Substitutions in a minibinder against RimM

The target is ribosome maturation factor RimM from Cyanophyceae.

Target sequence: MTDTTEKESWLEIGTIVAPQGIQGEVRVLSASDFPARFLTKGQRWIRKNEGDCPQPLTLKKGKQIPGKNLYILRFAEIIDRNQAEALVNCQLLVPATDRLPLEPGEFHVTDLLGLIVYDHDKGDRLGVVTDFYSLGNDLLGVTLDQNPDKEVLIPFVEAIVPIVELTEQRLEIKTIPGLLD

Starting binder sequence: DRRIKKLSDEEFVRRLKAVLGMASPEQQEAFMQRALERLNGDEEKIEKYFKALESLRKELEKQ

This is the structural model for those sequences.
């Protein structure tokens, strides 16, 4: 019996941080790169504490607060400010299997984590993708086999990462001076 | 749920040039603070990040 239900069952897309107004709306701080999580009608789930069973809510309307990573959401079940206040600090969730479509050249980060990294020219195994970073440009964190305490940052661009093969769980990089330091 | 896009070389150079065009100390400090937040305050990783980006920029401009 494996105990992996939380990671494999539910995906956090945001946190309810405050009530909004008097008609039951809430402000949600986004943890998702997909605006549709907050704009498209449908079922969402909430959970206050990590061990709790998520409870369904019906999203009726959402809008982004301009210039902010915050959304104002209205759920069918939440009709006044008292009910909205009771939801503060709850996680907002969707099933982990509920994946949104990608644009060309995009990847779900979870599909890249754990990929084995090979040298494109030599074919040697170099390490494993262990994290990602978004600092204006997107980077992969790769933990090197030669030094497992060392994580290098790989720019996610064609010149450096020509090959991503999800079906083989492999990624290939072209090294340049300083990249693996 | 997070997503990441593999950039073309041209788009990468364009974005990096826009970032490098930040001349004022305030713009550079704001970028550094954002980087510190994204890398959990790990200044060594931030330094490696900038070194990797600069090395890549130089390599792409030779072509």
């Amino acid at each position: 019996m494996t105990d992996t239900t939380e990671k494999e069952s539910w995906l956090e897309i945001g946190t309810i941080v405050a009530p909004q107004g008097i008609q039951g709306e809430v402000r949600v701080l986004s943890a998702s790169d997909f605006p549709a999580r907050f704009l498209t009608k449908g079922q969402r789930w909430i959970r206050k504490n990590e061990g709790d069973c998520p409870q369904p809510l019906t999203l009726k309307k959402g809008k982004q607060i301009p210039g902010k990573n915050l959304y104002i959401l209205r759920f069918a079940e939440i009709i006044d400010r008292n009910q909205a206040e009771a939801l503060v600090n709850c996680q907002l969730l969707v099933p982990a299997t509920d994946r949104l479509p990608l644009e060309p050249g995009e990847f779900h980060v979870t599909d890249l984590l754990g990929l084995i990294v090979y040298d494109h020219d030599k074919g040697d195994r170099l390490g494993v993708v262990t994290d990602f970073y978004s600092l204006g440009n997107d980077l992969l964190g790769v933990t090197l086999d030669q030094n497992p305490d060392k994580e290098v940052l790989i720019p996610f661009v064609e010149a450096i990462v020509p090959i991503v093969e999800l079906t083989e769980q492999r990624l290939e990089i072209k090294t340049i001076p300083g990249l693996l330091d | 749920d997070r997503r990441i896009k593999k950039l073309s070389d041209e788009e990468f150079v364009r974005r990096l040039k826009a970032v490098l065009g930040m001349a004022s100390p305030e713009q550079q400090e704001a970028f550094m603070q954002r980087a510190l937040e994204r890398l959990n305050g790990d200044e060594e990783k931030i330094e490696k990040y900038f070194k990797a980006l600069e090395s890549l920029r130089k390599e792409l401009e030779k072509q």

All structures and binding outcomes here are computed predictions rather than measurements.

Mutant 1. Changing binder lysine 6 to tyrosine and aspartate 9 to histidine is predicted to hurt binding relative to the parent sequence, meaning the best design so far. Lys6, in a loop, lies against target Phe156, Val157, Glu158 and Val161 and forms a salt bridge with Glu158. Asp9, in the first helix, hydrogen bonds to the backbone of target Ala159. The mutant cannot be placed reliably, so neither substitution can be singled out.

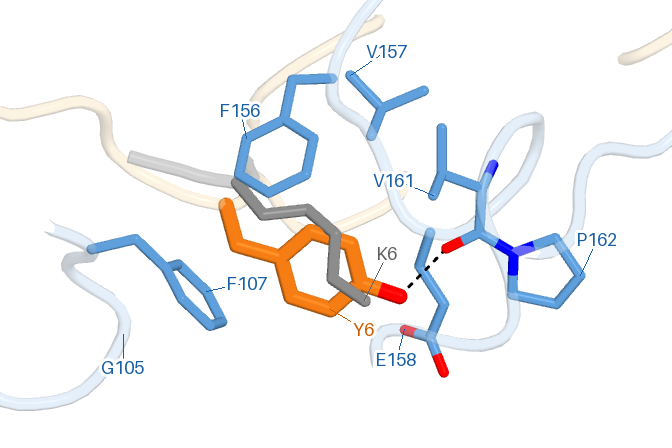
Lysine 6 to tyrosine near target Phe156, Glu158 and Val161, with the old side chain gray, the new one orange and target residues blue. In every panel, a dashed line is a polar contact in that particular model; the text counts only contacts that most of the models share.

Mutant 2. The predicted effect of lysine 6 to methionine is neutral. Methionine gives up the salt bridge and the hydrogen bonds to the backbone of target Val161 and Pro162, but keeps the packing and the main-chain bond to target Gly105. Lysine's long nonpolar stem may matter more here than its charge.

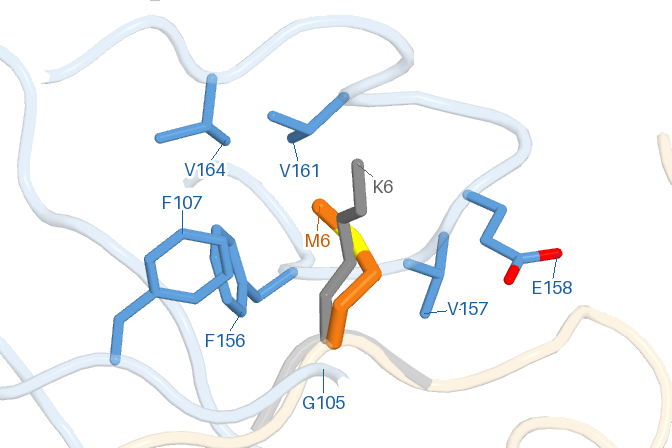
Lysine 6 to methionine near target Phe156, Glu158 and Val161.

Mutant 3. With lysine 5 to histidine, modelled binding is essentially unaffected. Either residue in this binder strand rests against target Glu106 and bonds to target Asp138 through its own backbone, an interaction that needs no particular side chain.

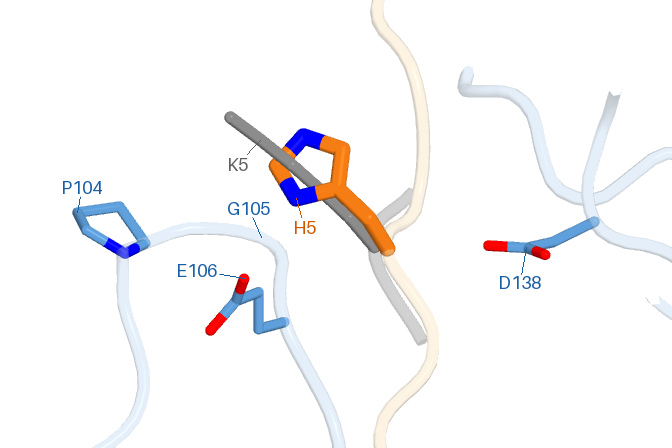
Lysine 5 to histidine near target Glu106 and Asp138.

Mutant 4. Aspartate 1 to glutamine with glutamate 43 to proline gives a predicted loss in affinity. No dependable model of the complex emerges. In the parent, Asp1 hydrogen bonds to target Ser32 and forms a salt bridge with target Arg37, which neutral glutamine cannot reproduce. Glu43 makes no lasting target contact, but proline could disturb its helix, the binder's third. Either change might be responsible.

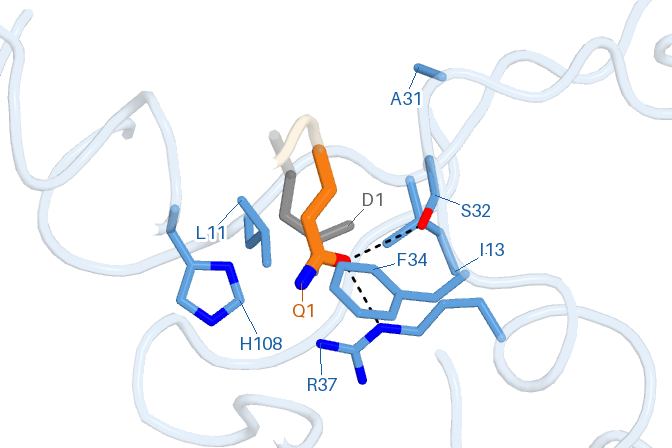
Aspartate 1 to glutamine near target Ser32, Phe34 and Arg37.

Mutant 5. Carrying arginine 15 to phenylalanine and glutamate 59 to tyrosine, the binder is expected to outbind the parent sequence. Arg15, in the first helix, only grazes target Gly136 and Asn137, whereas Phe15 lies against both. Tyr59, in the third helix, meets target Ile176 as glutamate did, with a ring that plausibly suits this nonpolar neighbor better. Binder Tyr49 also gains a hydrogen bond to target Asn137. The pair shares the credit and is carried forward.

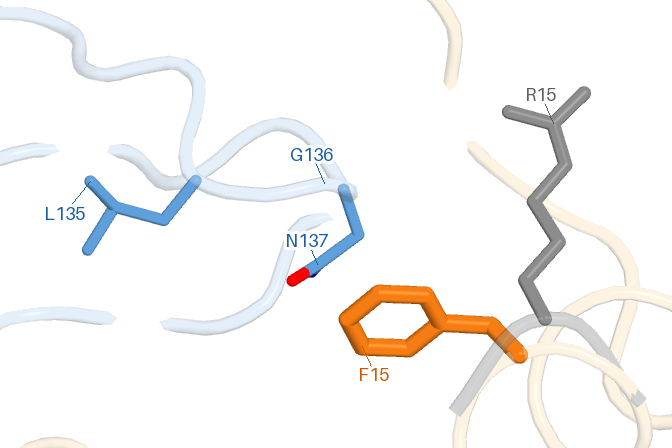
Arginine 15 to phenylalanine near target Leu135, Gly136 and Asn137.

Mutant 6. Phenylalanine 15 to tyrosine, tyrosine 49 to tryptophan and leucine 60 to lysine together appear to hurt predicted binding severely. Tyr15 gains hydrogen bonds to target Asn137 and the Leu135 backbone, while position 49 in the third helix loses its bonds to those same partners. Position 60 hardly reaches the target with either residue. The Tyr49 hydroxyl may be hard to replace, although this mutant does not isolate it.

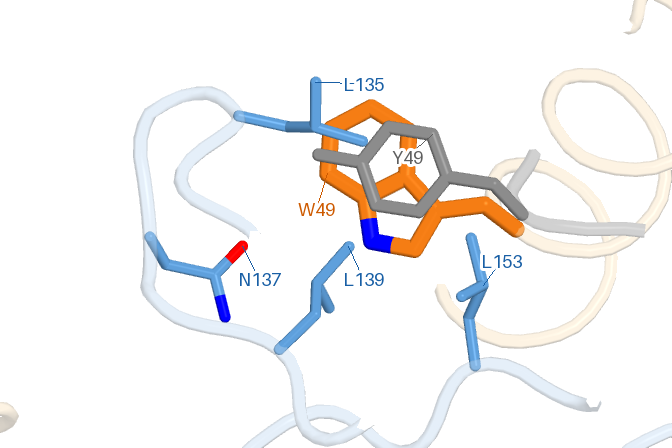
Tyrosine 49 to tryptophan near target Leu135, Asn137 and Leu139.

Mutant 7. The computed effect of alanine 35 to tyrosine with serine 55 to valine is neutral. Tyr35, in the second helix, gains packing and a hydrogen bond with target Leu135, but binder Tyr49 loses both. Val55, in the third helix, forfeits serine's bond to the backbone of target Pro177 and makes only glancing contact. The gains and losses may cancel.

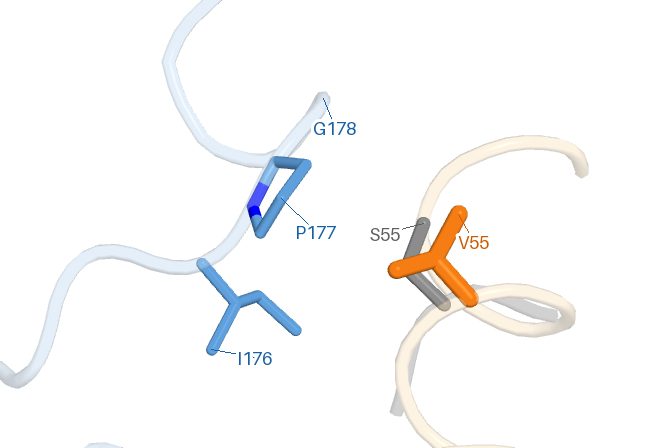
Serine 55 to valine near target Ile176, Pro177 and Gly178.

Mutant 8. With isoleucine 4 to methionine and phenylalanine 12 to methionine, predicted binding improves. From the binder's strand, Ile4 touches target Val109, Asp138 and Phe156. Met4 keeps these and also reaches target Leu112, Phe132, Leu139 and Leu140, suggesting that a longer, flexible chain fills this hydrophobic pocket better. Met12, in the first helix, stays on target Val157 but leaves Asn137. Pocket filling is the likelier explanation, though untested alone, and both substitutions are kept.

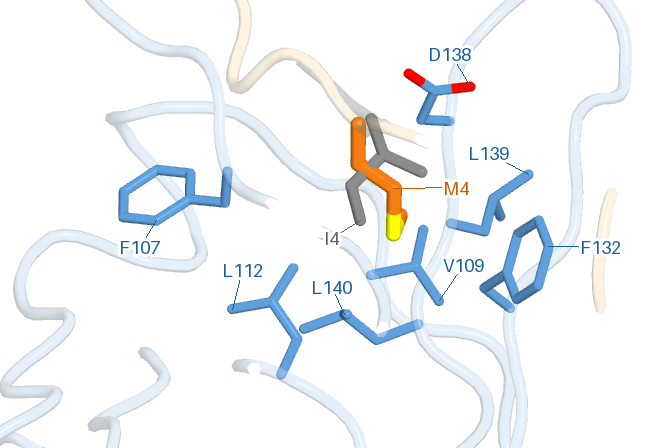
Isoleucine 4 to methionine among target Val109, Leu112, Phe132 and Leu140.

Mutant 9. Aspartate 1 to valine, lysine 45 to phenylalanine and tyrosine 49 to leucine bring a large predicted loss in affinity. The mutant has no trustworthy bound structure. Its nonpolar side chains cannot supply the salt bridges from Asp1 to target Arg37 and from Lys45, in the third helix, to target Glu151, or the hydrogen bonds of Tyr49. Which loss matters most is unknown.

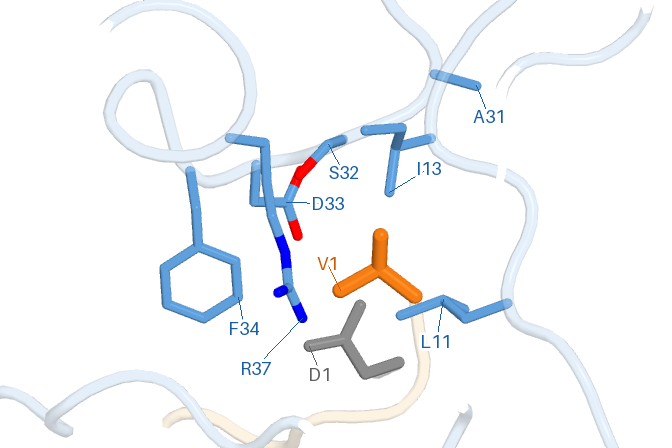
Aspartate 1 to valine near target Ser32, Asp33 and Arg37.

Mutant 10. Given arginine 2 to phenylalanine and lysine 6 to arginine, the binder is expected to track the parent sequence closely. Phe2, in the opening loop, loses the salt bridge to target Asp33 but still packs against it and target Val109 and Phe132, adding Ala31. Arg6 lacks the bridge to target Glu158 but gains contact with target Phe107. Added packing may compensate for the lost ion pairs.

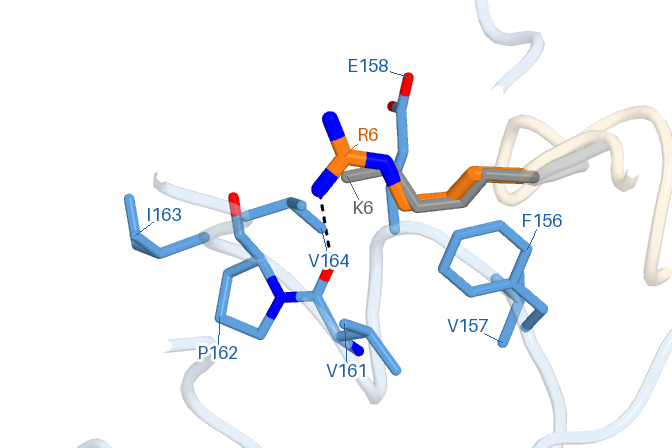
Lysine 6 to arginine near target Phe156, Glu158, Val161 and Pro162.

Mutant 11. Serine 55 to leucine is predicted to help binding. The hydrogen bond to the backbone of target Pro177 gives way to packing against target Gly178, and binder Ala52 settles against target Pro155. Glycine leaves its backbone accessible, and leucine seems long enough to cover it where the shorter valine of mutant 7 falls short. Leu55 joins the parent sequence.

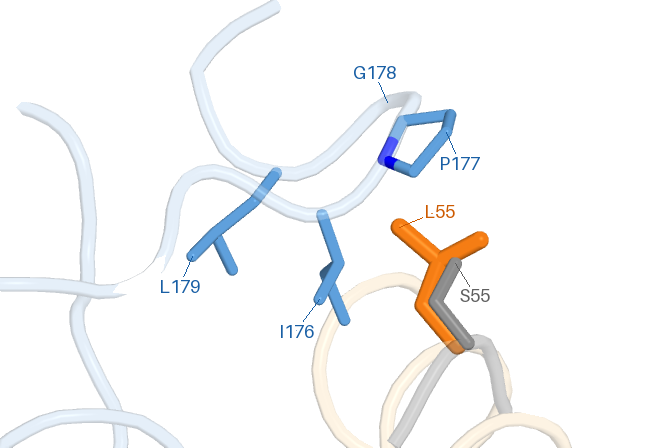
Serine 55 to leucine near target Pro177 and Gly178.

Mutant 12. The modelled effect of lysine 6 to methionine with lysine 48 to arginine is neutral. Met6 again retains the packing without the salt bridge, this time also touching target Phe107. In the third helix, Arg48 hydrogen bonds to the backbone of target Glu151, which lysine only skims, with no evident net benefit.

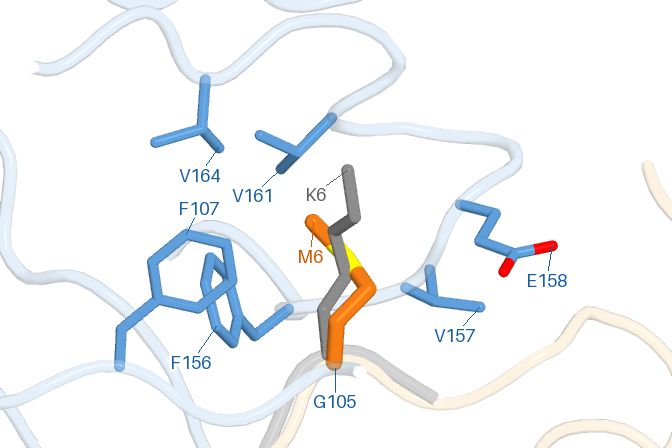
Lysine 6 to methionine near target Phe107, Phe156 and Glu158.

Mutant 13. With aspartate 9 to proline and lysine 48 to arginine, computed binding suffers. Pro9 touches target Glu158 but loses aspartate's hydrogen bond and packing with target Ala159, and binder Lys6 loses its salt bridge. Arg48 now sits near the like charge of target Lys150. Since Arg48 is tolerated in mutant 12, proline is the stronger suspect, though repulsion may contribute.

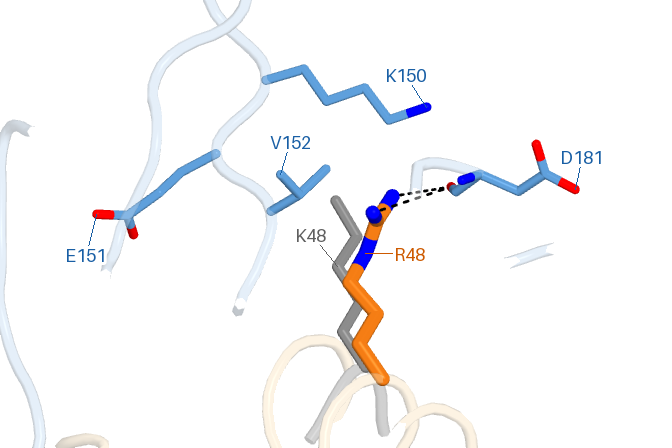
Lysine 48 to arginine near target Lys150 and Glu151.

Mutant 14. Methionine 4 to tyrosine with lysine 6 to asparagine gives a large predicted drop in affinity. Tyr4 keeps the pocket contacts and adds hydrogen bonds to the backbone of target Tyr133 and Leu139. Asn6 also adds backbone bonds, but loses the salt bridge and the packing against target Val161. The contacts alone hardly explain so large a drop. The rigid ring may crowd the pocket, or asparagine may be too short and polar for its site.

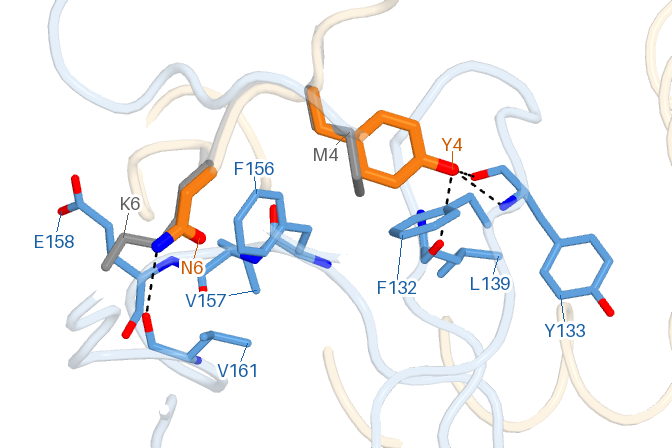
Methionine 4 to tyrosine and lysine 6 to asparagine near target Phe132, Leu139, Phe156 and Val161.

Mutant 15. With aspartate 1 to leucine, arginine 3 to tryptophan and leucine 56 to isoleucine, the binder is expected to fall far short of the parent sequence. Leu1 loses steady contact with the target. In the strand, Trp3 abandons arginine's salt bridge to target Glu106 and its hydrogen bonds with target Asp33. Ile56, in the third helix, keeps target Pro155 and Ile160 but leaves Val157. Loss of the amino-terminal polar network is the most plausible cause.

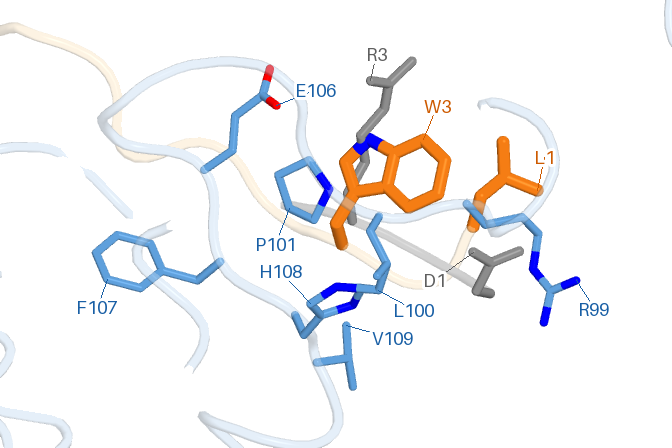
Arginine 3 to tryptophan and aspartate 1 to leucine, shown with target Glu106, Phe107, His108 and Val109.

Mutant 16. Tyrosine 59 to glycine with glutamine 63 to methionine is predicted to hurt binding greatly. Glycine removes the ring that covers target Ala159 and Ile176 and may loosen the helix, as binder Leu56 also loses target Pro155 and Val157. The terminal residue 63 has little target contact in either form, so position 59 is the likelier cause.

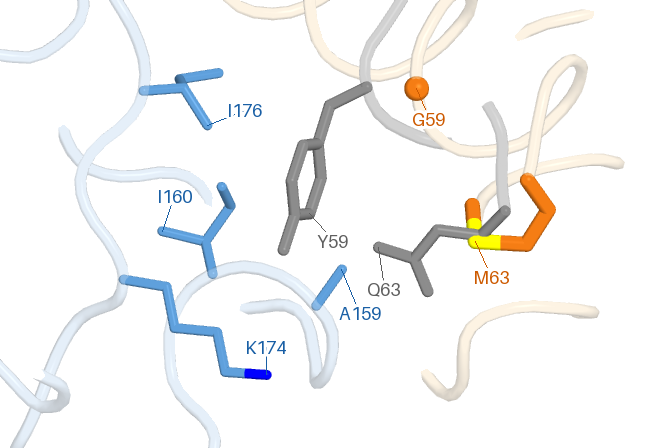
Tyrosine 59 to glycine and glutamine 63 to methionine near target Ala159, Ile160 and Ile176.

Mutant 17. The predicted effect of lysine 6 to methionine, methionine 22 to proline and leucine 56 to valine is favorable. Met6 again trades away the salt bridge, and now packs against target Gly105. Val56 keeps target Pro155 and Ile160 but leaves Val157, and loop position 22 remains clear of the target. These contacts do not explain the gain. Met6 alone is neutral in mutant 2, so loop stiffening by proline or a better fit of valine is possible. All three are kept.

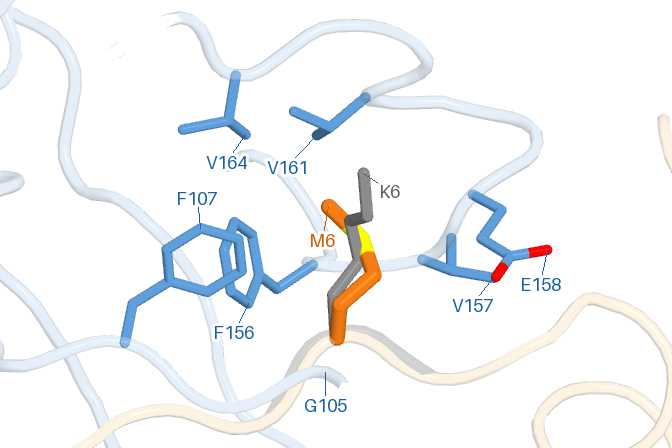
Lysine 6 to methionine near target Gly105, Phe156 and Val161.

Mutant 17 is the best design overall, with a confidently modelled interface and far better predicted binding than the start. It carries Met4, Met6, Met12, Phe15, Pro22, Leu55, Val56 and Tyr59.

Final binder sequence: DRRMKMLSDEEMVRFLKAVLGPASPEQQEAFMQRALERLNGDEEKIEKYFKALELVRKYLEKQ

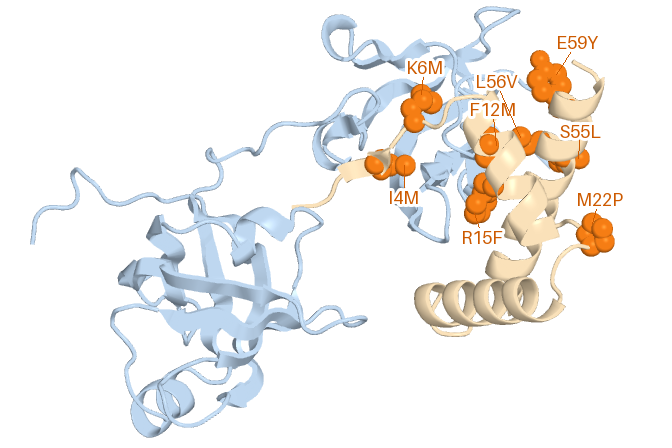
The final complex, with the target pale blue, the binder pale orange and side chains that differ from the start as orange spheres.

The predictions favor a binder whose first seven residues run along the target, making main-chain hydrogen bonds to its Asp33, Gly105, Phe107, Val109, Phe156 and Glu158. They favor aspartate at binder position 1 for target Arg37, arginine at 3 for target Glu106, and a flexible nonpolar chain at 4 for the pocket around target Leu112, Phe132 and Leu140. Position 6 appears to need a long side chain, charged or not, while positions 2 and 5 tolerate the alternatives tried.

On the binder's helices, the favored arrangement places Asp9 at the backbone of target Ala159, Phe15 over target Gly136 and Asn137, and Lys45 beside target Glu151. Tyr49 supplies both packing and hydrogen bonds around target Leu135 and Asn137. Leu55, Val56 and Tyr59 cover target Gly178, Pro155, Ile160 and Ile176. Most of these preferences are inferred from combined substitutions.

The predictions argue against replacing the polar residues at binder positions 1 and 3, removing the hydroxyl at 49 or the ring at 59, pairing tyrosine at 4 with asparagine at 6, and placing proline at helical positions 9 or 43. Better nonpolar coverage accompanies most of the predicted gains, whereas extra hydrogen bonds are no reliable sign of improvement.